Client: The target is a bacterial HypC/HybG/HupF family hydrogenase formation chaperone.

Target sequence: MCLGIPGRVIEVHGEDPRMGVVDFDGVRREVCLAFAPDADVGQYVIVHVGFAISTVDEEEAARTLAVIRAIPDALAAELGADEEPPVPAGRHPAAGMEGTP

Starting minibinder: PLPYSSFPSQAEFLRYLMRMDRRDKIRGLRELRRAEAEELRYLLRRRRALGGPDPVIDTAINIERRAIRAIDRYLARLRNQ

Predicted complex (target, then binder):
């Protein structure tokens, strides 16, 4: 089950697509903003499969997060795919898979 | 272009798709939309089987509906280019 995790946009950069850094209660992840063109720094977004799909207000973000936190291991699972301890660059082959013939 | 089913995750398919030209983006987004709609139908069946509200399933249903709406809005923008 893929859940949507609420987080706060702390950085916006790039174009085509616009990208952002979203904070999930201290955990930060790179997120594609193509589906939420009005998302900007300070706003809350729902992140589904690495893409921001909607902006939400702080109250809805808190309600959604409370539901997710009540599910055992759900938050860790949704964030754990990209949540790693600090490690030197290049440790994830996913970055190298793109553009490899 | 590579089909949705050849990717290990929706996130990887979507990242690949964002690099494609307009027509290939539209085709791939339609595939993604079908996948989200299938998930939504599954969740609705589960909710019906429970016989009442469930905050986890209801939250998941809401997320899938938002995802479908986001895809539809993006498709509409691509058609108007």
């Amino acid at each position: 089950m893929c859940l949507g995790i609420p987080g706060r946009v702390i950085e916006v950069h790039g174009e085509d697509p616009r990208m952002g850094v979203v904070d999930f209660d201290g955990v930060r992840r790179e997120v594609c903003l193509a589906f939420a063109p009005d998302a900007d720094v300070g706003q809350y977004v729902i992140v589904h499969v690495g893409f921001a799909i909607s902006t939400v207000d702080e109250e809805e973000a808190a309600r959604t997060l409370a539901v997710i936190r009540a599910i055992p291991d759900a938050l860790a699972a949704e964030l754990g795919a990209d949540e790693e301890p600090p490690v030197p660059a290049g440790r994830h082959p996913a970055a190298g898979m793109e553009g490899t013939p | 272009p590579l089909p949705y089913s050849s990717f290990p995750s929706q996130a990887e398919f979507l990242r690949y798709l964002m690099r494609m030209d307009r027509r290939d983006k539209i085709r791939g987004l339609r595939e993604l939309r079908r996948a989200e709609a299938e998930e939504l139908r599954y969740l609705l069946r589960r909710r019906r089987a429970l016989g009442g509200p469930d905050p986890v399933i209801d939250t998941a249903i809401n997320i899938e509906r938002r995802a479908i709406r986001a895809i539809d809005r993006y498709l509409a923008r691509l058609r108007n280019q």

Consultant: Every structure and binding outcome we discuss is a computational prediction, not a measurement.

Client: Binder Ile63 rests on target Leu3, Gly4 and His48, and binder Ile71 on target Phe35. Binder Arg66 touches target Ile53, hydrogen-bonds to Ser54 and salt-bridges to Glu60. Would Ile63Lys, Arg66Ala and Ile71Arg be a step backward?

Consultant: Yes, predicted binding worsens greatly, and no reliable complex emerges. Putting charges into nonpolar contacts while removing a salt bridge is the likely cause.

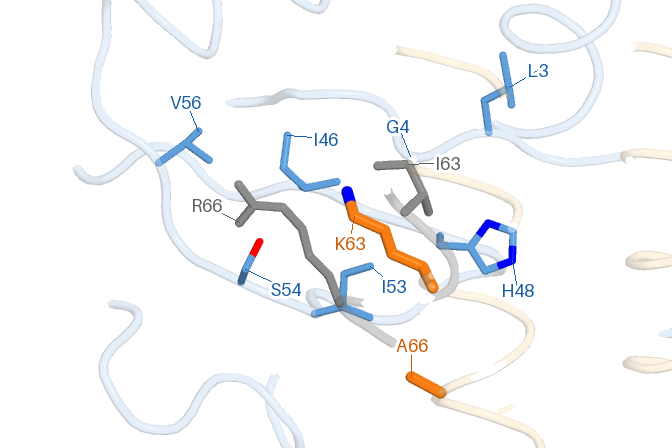
Ile63Lys and Arg66Ala near target Leu3, His48 and Ser54, with old side chains gray, new ones orange and target residues blue. The close-ups each come from a single predicted structure, whose polar contacts are dashed; some don't hold up in repeat predictions, and the text doesn't count them.

Client: Binder Arg15 has no steady partner, Glu36 hydrogen-bonds to target His48, and Ala70 meets target Phe35 and Ile53. Do Arg15Glu, Glu36Asp and Ala70Lys make the starting binder stickier?

Consultant: No, far less sticky in the prediction, with no dependable placement. Lysine may be too long and polar for alanine's spot.

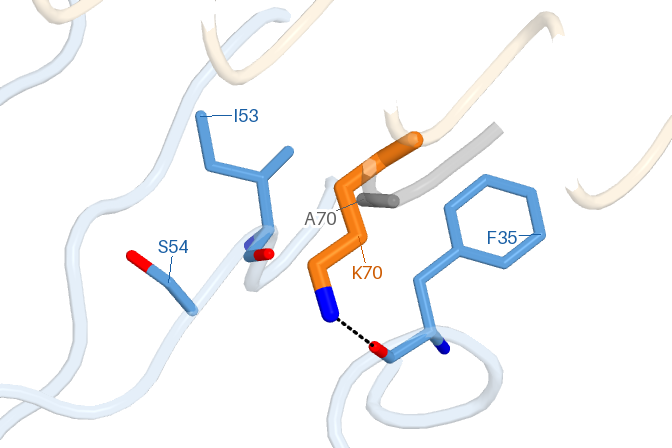
Ala70Lys beside target Phe35 and Ile53.

Client: Binder Ala11 grazes target Val49, Arg19 has no lasting contact, and Tyr74 covers target Ala34 and Phe35. Will the target be bound less tightly after Ala11Tyr, Arg19Asn and Tyr74Leu?

Consultant: Yes, less tightly, as modelled. Tyr11 reaches target Met19, Gly50 and Phe51, and Asn19 brushes target Asp16, but Leu74 keeps only Phe35. Losing the ring at 74 may outweigh the gains.

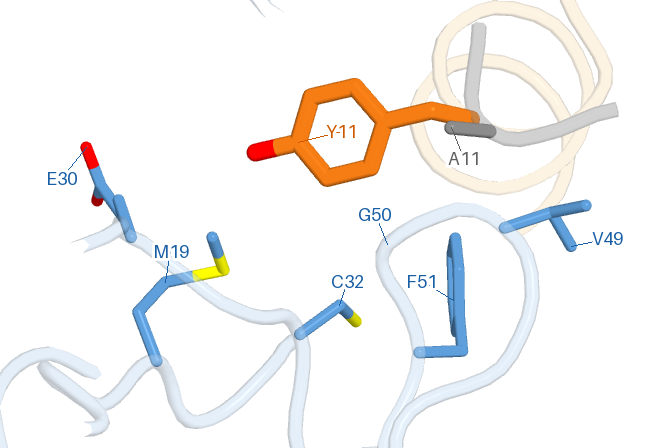
Ala11Tyr near target Met19, Gly50 and Phe51, with the old binder laid onto the new pose.

Client: Binder Asp24 makes no steady contact, while Glu36 has its bond to target His48. Would Asp24Glu with Glu36Asp bind better or worse than the start?

Consultant: Neither; about the same is predicted, so the start stays. The shorter Asp36 keeps the hydrogen bond, though binder Ile63 leaves His48. Glu36Asp alone therefore probably doesn't explain the earlier collapse.

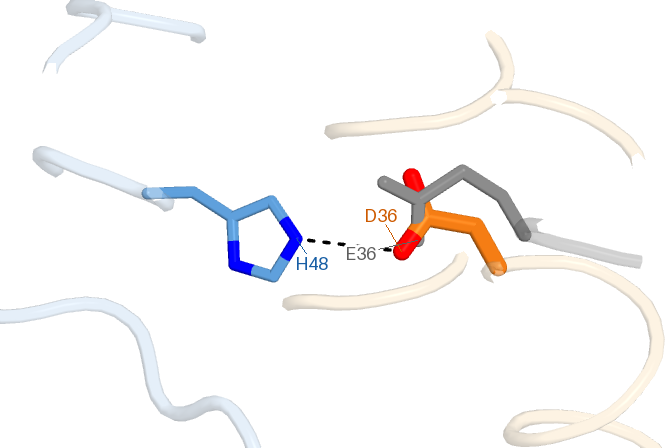
Glu36Asp beside target His48.

Client: Binder Arg66 pairs with target Glu60, Ile71 and Tyr74 share target Phe35, and Arg77 skims target Ala34 and Pro37. With Arg66Glu, Ile71Thr, Tyr74Phe and Arg77Met, is binding stronger or weaker?

Consultant: Much weaker by prediction, with no trustworthy arrangement. Glu66 plausibly repels target Glu60, although the other changes may contribute.

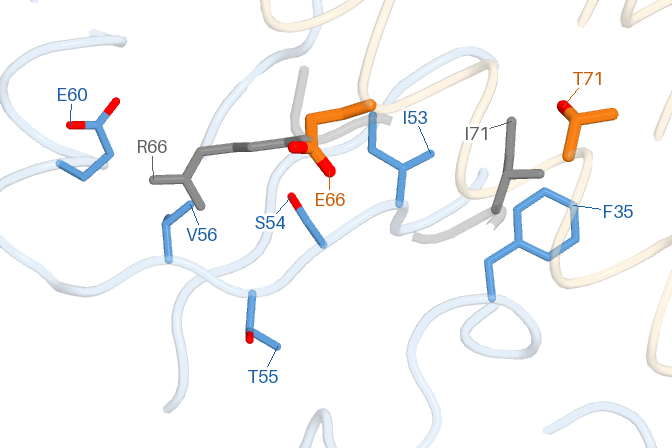
Arg66Glu and Ile71Thr near target Phe35, Ser54 and Glu60.

Client: Binder Arg15 lacks a partner, and Pro55 only brushes target Val67. Would Arg15Trp with Pro55Ala be a step backward?

Consultant: No, a predicted step forward, making this the best design so far. Trp15 lies against target Met19, Cys32 and Phe51, and Ala55 against Val67. The binder shifts, settling Arg66 onto target Ser54 and Arg77 onto target Pro37. A broad ring covering nonpolar surface probably helps, though the two changes cannot be separated.

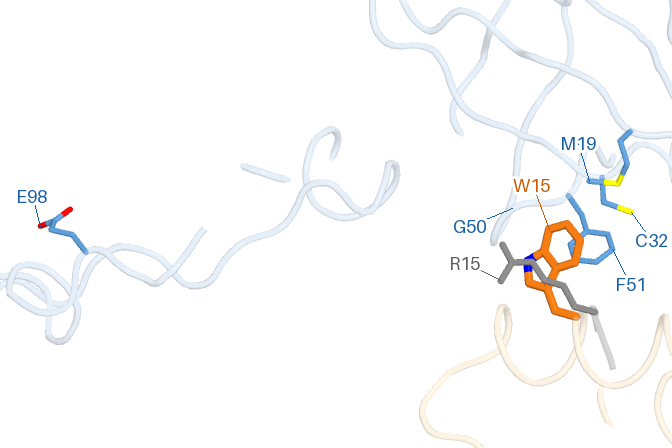
Arg15Trp near target Met19, Cys32 and Phe51.

Client: In that design, binder Ala11 touches target Val49, Leu14 touches target Phe35 and Phe51, Leu29 shares Phe35, and Glu39 grazes target Met1. Do Ala11Leu, Leu14Val, Leu29Glu and Glu39Leu make it stickier?

Consultant: No, it is computed to be far less sticky, with no convincing docking. Shortening one leucine and charging another probably weakens the cover over Phe35.

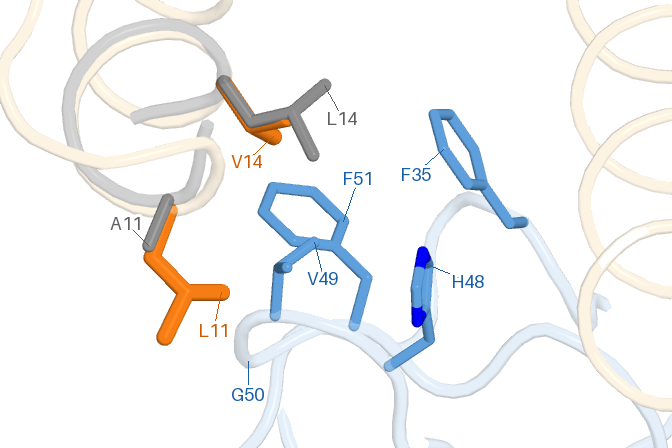
Leu14Val and Ala11Leu near target Phe35, Val49 and Phe51, with the variant laid onto the earlier design's pose.

Client: Binder Ala55 meets target Val67, Arg66 holds target Ile53, Ser54 and Glu60, and Ala70 faces target Phe35 and Ile53. Will the target be bound less tightly after Ala55Leu, Arg66Phe and Ala70Gln?

Consultant: Yes, far looser binding is expected, and the placement is uncertain. Phenylalanine cannot replace arginine's polar bonds, and glutamine may crowd position 70.

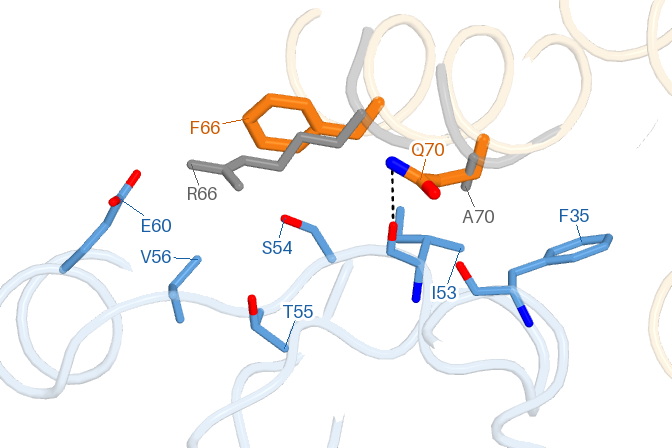
Arg66Phe and Ala70Gln near target Phe35, Ile53 and Glu60.

Client: Binder Glu39 just reaches target Met1, and binder Ile71 now only skims target Phe35. Would Glu39Trp with Ile71Met bind better or worse than the best design so far?

Consultant: Neither; the prediction is about the same, and both changes are dropped. Trp39 contacts target Met1 and Leu79, Met71 contacts Phe35, and the shifted binder gains polar bonds to target Glu78. Lost packing at binder Leu29 and Ala55 may cancel this.

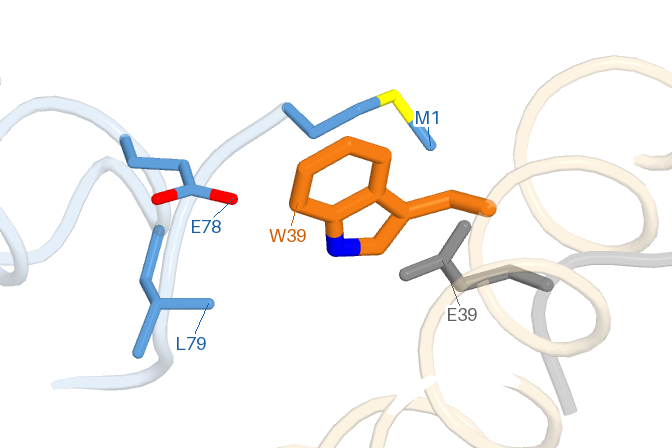
Glu39Trp near target Met1, Glu78 and Leu79.

Client: Binder Ala55 sits on target Val67, Asn62 brushes target Glu60, and Ala67 hardly reaches target His48 and Ile53. Pick the word for Ala55Pro, Asn62Asp and Ala67Leu: stronger or weaker?

Consultant: Much stronger, as predicted, and all three carry forward. Leu67 presses on Ile53, and the restored Pro55 keeps Val67. The binder moves, gaining contacts with target Met1, Cys2 and Ala34 but losing Glu36's hydrogen bond. Leucine plausibly fills a gap, outweighing any repulsion between Asp62 and the nearby Glu60.

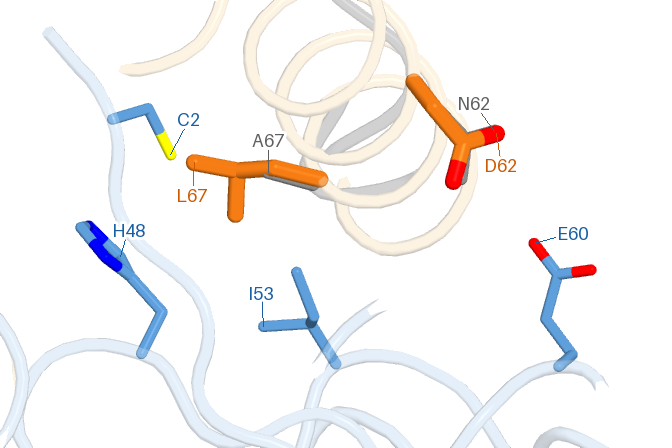
Ala67Leu and Asn62Asp near target His48, Ile53 and Glu60.

Client: Binder Gln10 now hydrogen-bonds to target His48, Trp15 covers target Met19, Cys32 and Phe51, and binder Glu36 and Glu38 lack steady partners. Would Gln10Glu, Trp15Lys, Glu36His and Glu38Arg be a step backward?

Consultant: No, a computed step forward, and this becomes the best design so far. Glu10 keeps the His48 bond and adds target Val49, His36 meets target Cys2, and binder Leu67 gains His48. Arg38 remains free, and Lys15 merely grazes Phe51. Gains around His48 and Cys2 may compensate for the lost tryptophan.

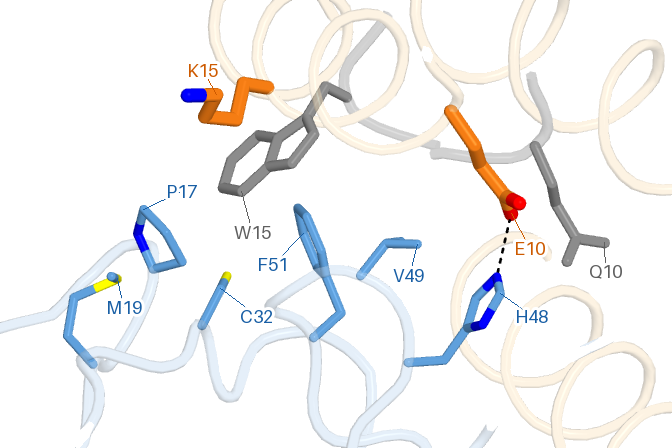
Gln10Glu and Trp15Lys near target His48, Val49 and Phe51.

Client: Binder Lys15 skims target Phe51, Met20 sits unengaged in a loop, and Leu67 leans on target His48 and Ile53. Will the target be bound less tightly after Lys15Leu, Met20His and Leu67Ala?

Consultant: Yes, less tightly in the model. Leu15 and His20 add no contacts, Ala67 scarcely reaches Ile53, and the shifted binder loses packing on target Met1 and Cys2. Removing Leu67's bulk seems the likeliest cause.

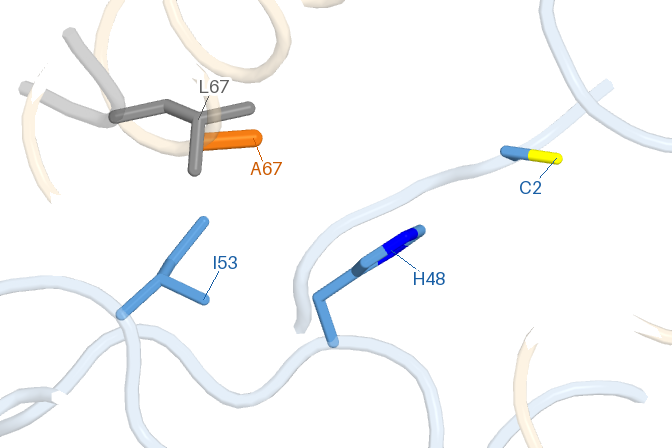
Leu67Ala near target Cys2, His48 and Ile53.

Client: Binder Leu14 contacts target Phe35 and Phe51, Lys15 brushes Phe51, Ala60 touches target Met1, and Arg66 bonds to target Ser54 and Glu60. Would Leu14Lys, Lys15Arg, Ala60Ile and Arg66His bind better or worse?

Consultant: Far worse than the best design so far, by prediction. Lys14 retains both rings, Arg15 meets Phe51, Ile60 adds target Leu3, and His66 hydrogen-bonds to both of arginine's partners. However, the salt bridge and binder Glu10's bond to target His48 disappear, and a charge among those rings may be costly.

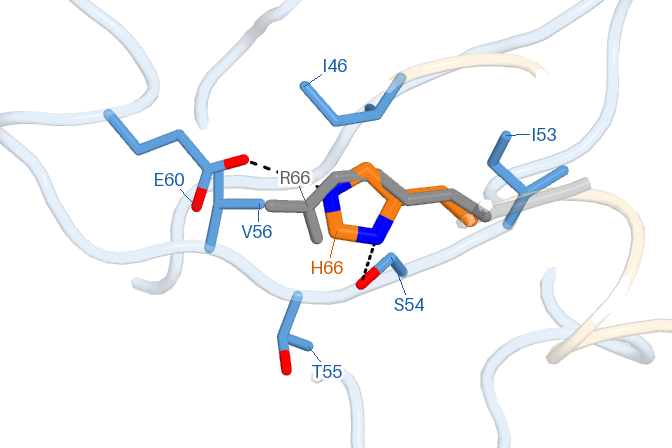
Arg66His near target Ile53, Ser54 and Glu60.

Client: Binder Glu10 and Leu67 both engage target His48, while Lys15 grazes target Phe51. Do Glu10Leu, Lys15Phe and Leu67Ala make the binder stickier?

Consultant: No, far less sticky, as computed. Phe15 finds target Met19, but Leu10 keeps only target Val49, and Ala67 makes just glancing contacts. Losing a hydrogen bond and leucine's packing together probably explains it.

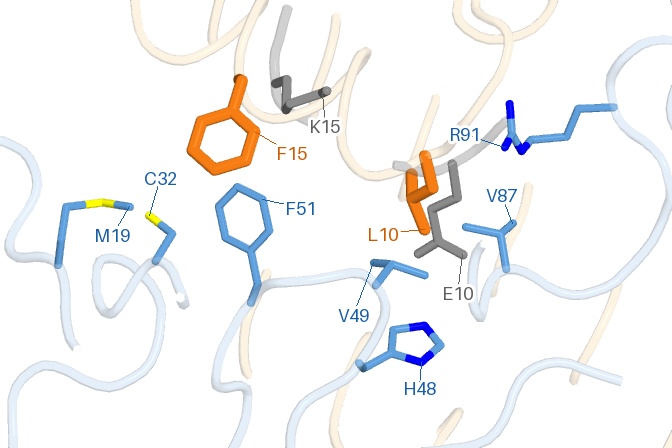
Glu10Leu and Lys15Phe near target Met19, His48 and Val49.

Client: Binder Leu14 spans target Phe35 and Phe51, Pro55 brushes target Val67, and Tyr74 covers target Ala34 and Phe35. With Leu14Val, Pro55Ile and Tyr74Glu, is binding stronger or weaker?

Consultant: Much weaker in the prediction. Ile55 rests on Val67, but Val14 loses Phe35, Glu74 loses Ala34, and binder Arg77 releases target Ala34 and Pro37. This nonpolar patch probably suits neither a shorter side chain nor an acid.

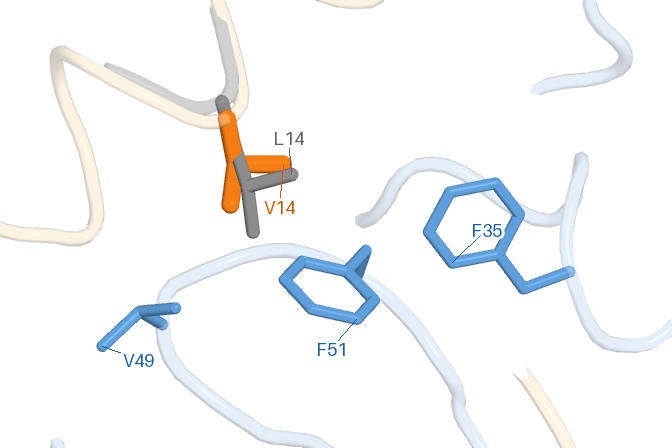
Leu14Val near target Phe35, Val49 and Phe51.

Client: Binder His36 touches target Cys2, Asp62 lies near target Glu60, and Leu67 contacts target His48 and Ile53. Would His36Gln, Asp62Asn and Leu67Ala be a step backward?

Consultant: Yes, modelled binding worsens sharply. Gln36 hydrogen-bonds to His48 and Asn62 removes the like-charge pairing, but Ala67 makes only light contact. The binder shifts, its Glu10 leaving His48 and its Leu14 leaving target Phe35. Leu67 may help hold the interface in register.

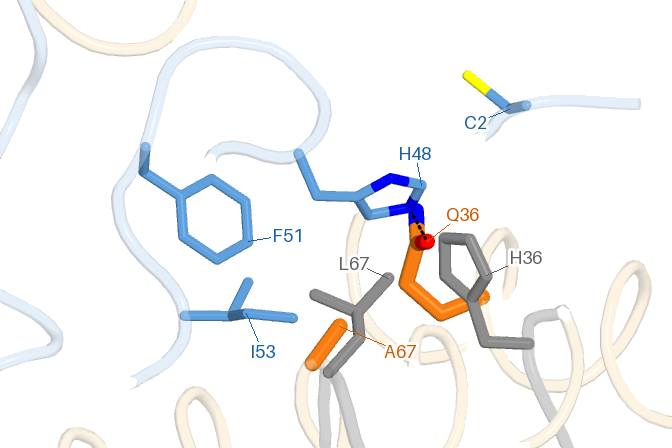
Leu67Ala and His36Gln near target Cys2, His48 and Ile53.

Client: Which design is best overall?

Consultant: The one carrying Gln10Glu, Arg15Lys, Glu36His, Glu38Arg, Asn62Asp and Ala67Leu, predicted to bind far better than the start.

Its sequence: PLPYSSFPSEAEFLKYLMRMDRRDKIRGLRELRRAHARELRYLLRRRRALGGPDPVIDTAIDIERRLIRAIDRYLARLRNQ

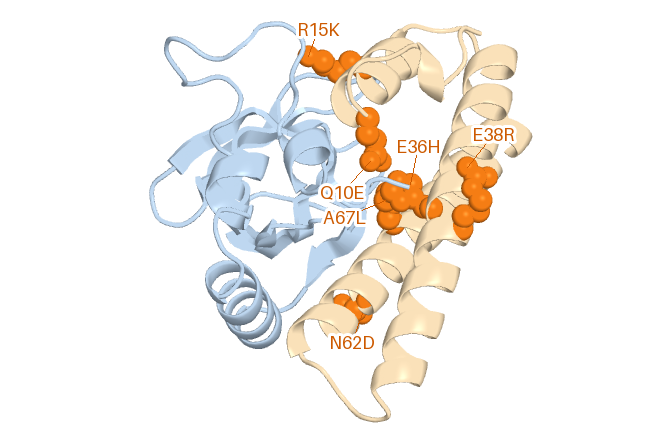
The final complex, with the target pale blue, the binder pale orange and side chains that differ from the start as orange spheres.

Client: What does this target want from a binder?

Consultant: Changes come in groups, so individual roles are inferred. On the binder's third helix, the predictions favor nonpolar Ile63 against target Cys2, Leu3 and Gly4, bulky Leu67 and small Ala70 against target Ile53, aromatic Tyr74 over target Ala34 and Phe35, and positive Arg66 bonding to target Ser54 and Glu60.

On the first helix, they favor Leu14 spanning target Phe35 and Phe51, and a side chain at 10 that hydrogen-bonds to target His48. Binder positions 15 and 36 appear more tolerant.

They disfavor charges at binder positions 14, 63, 70 and 74, shrinking Leu14 or Leu67, and replacing Arg66. Extra contacts elsewhere do not rescue predicted binding in designs with those changes.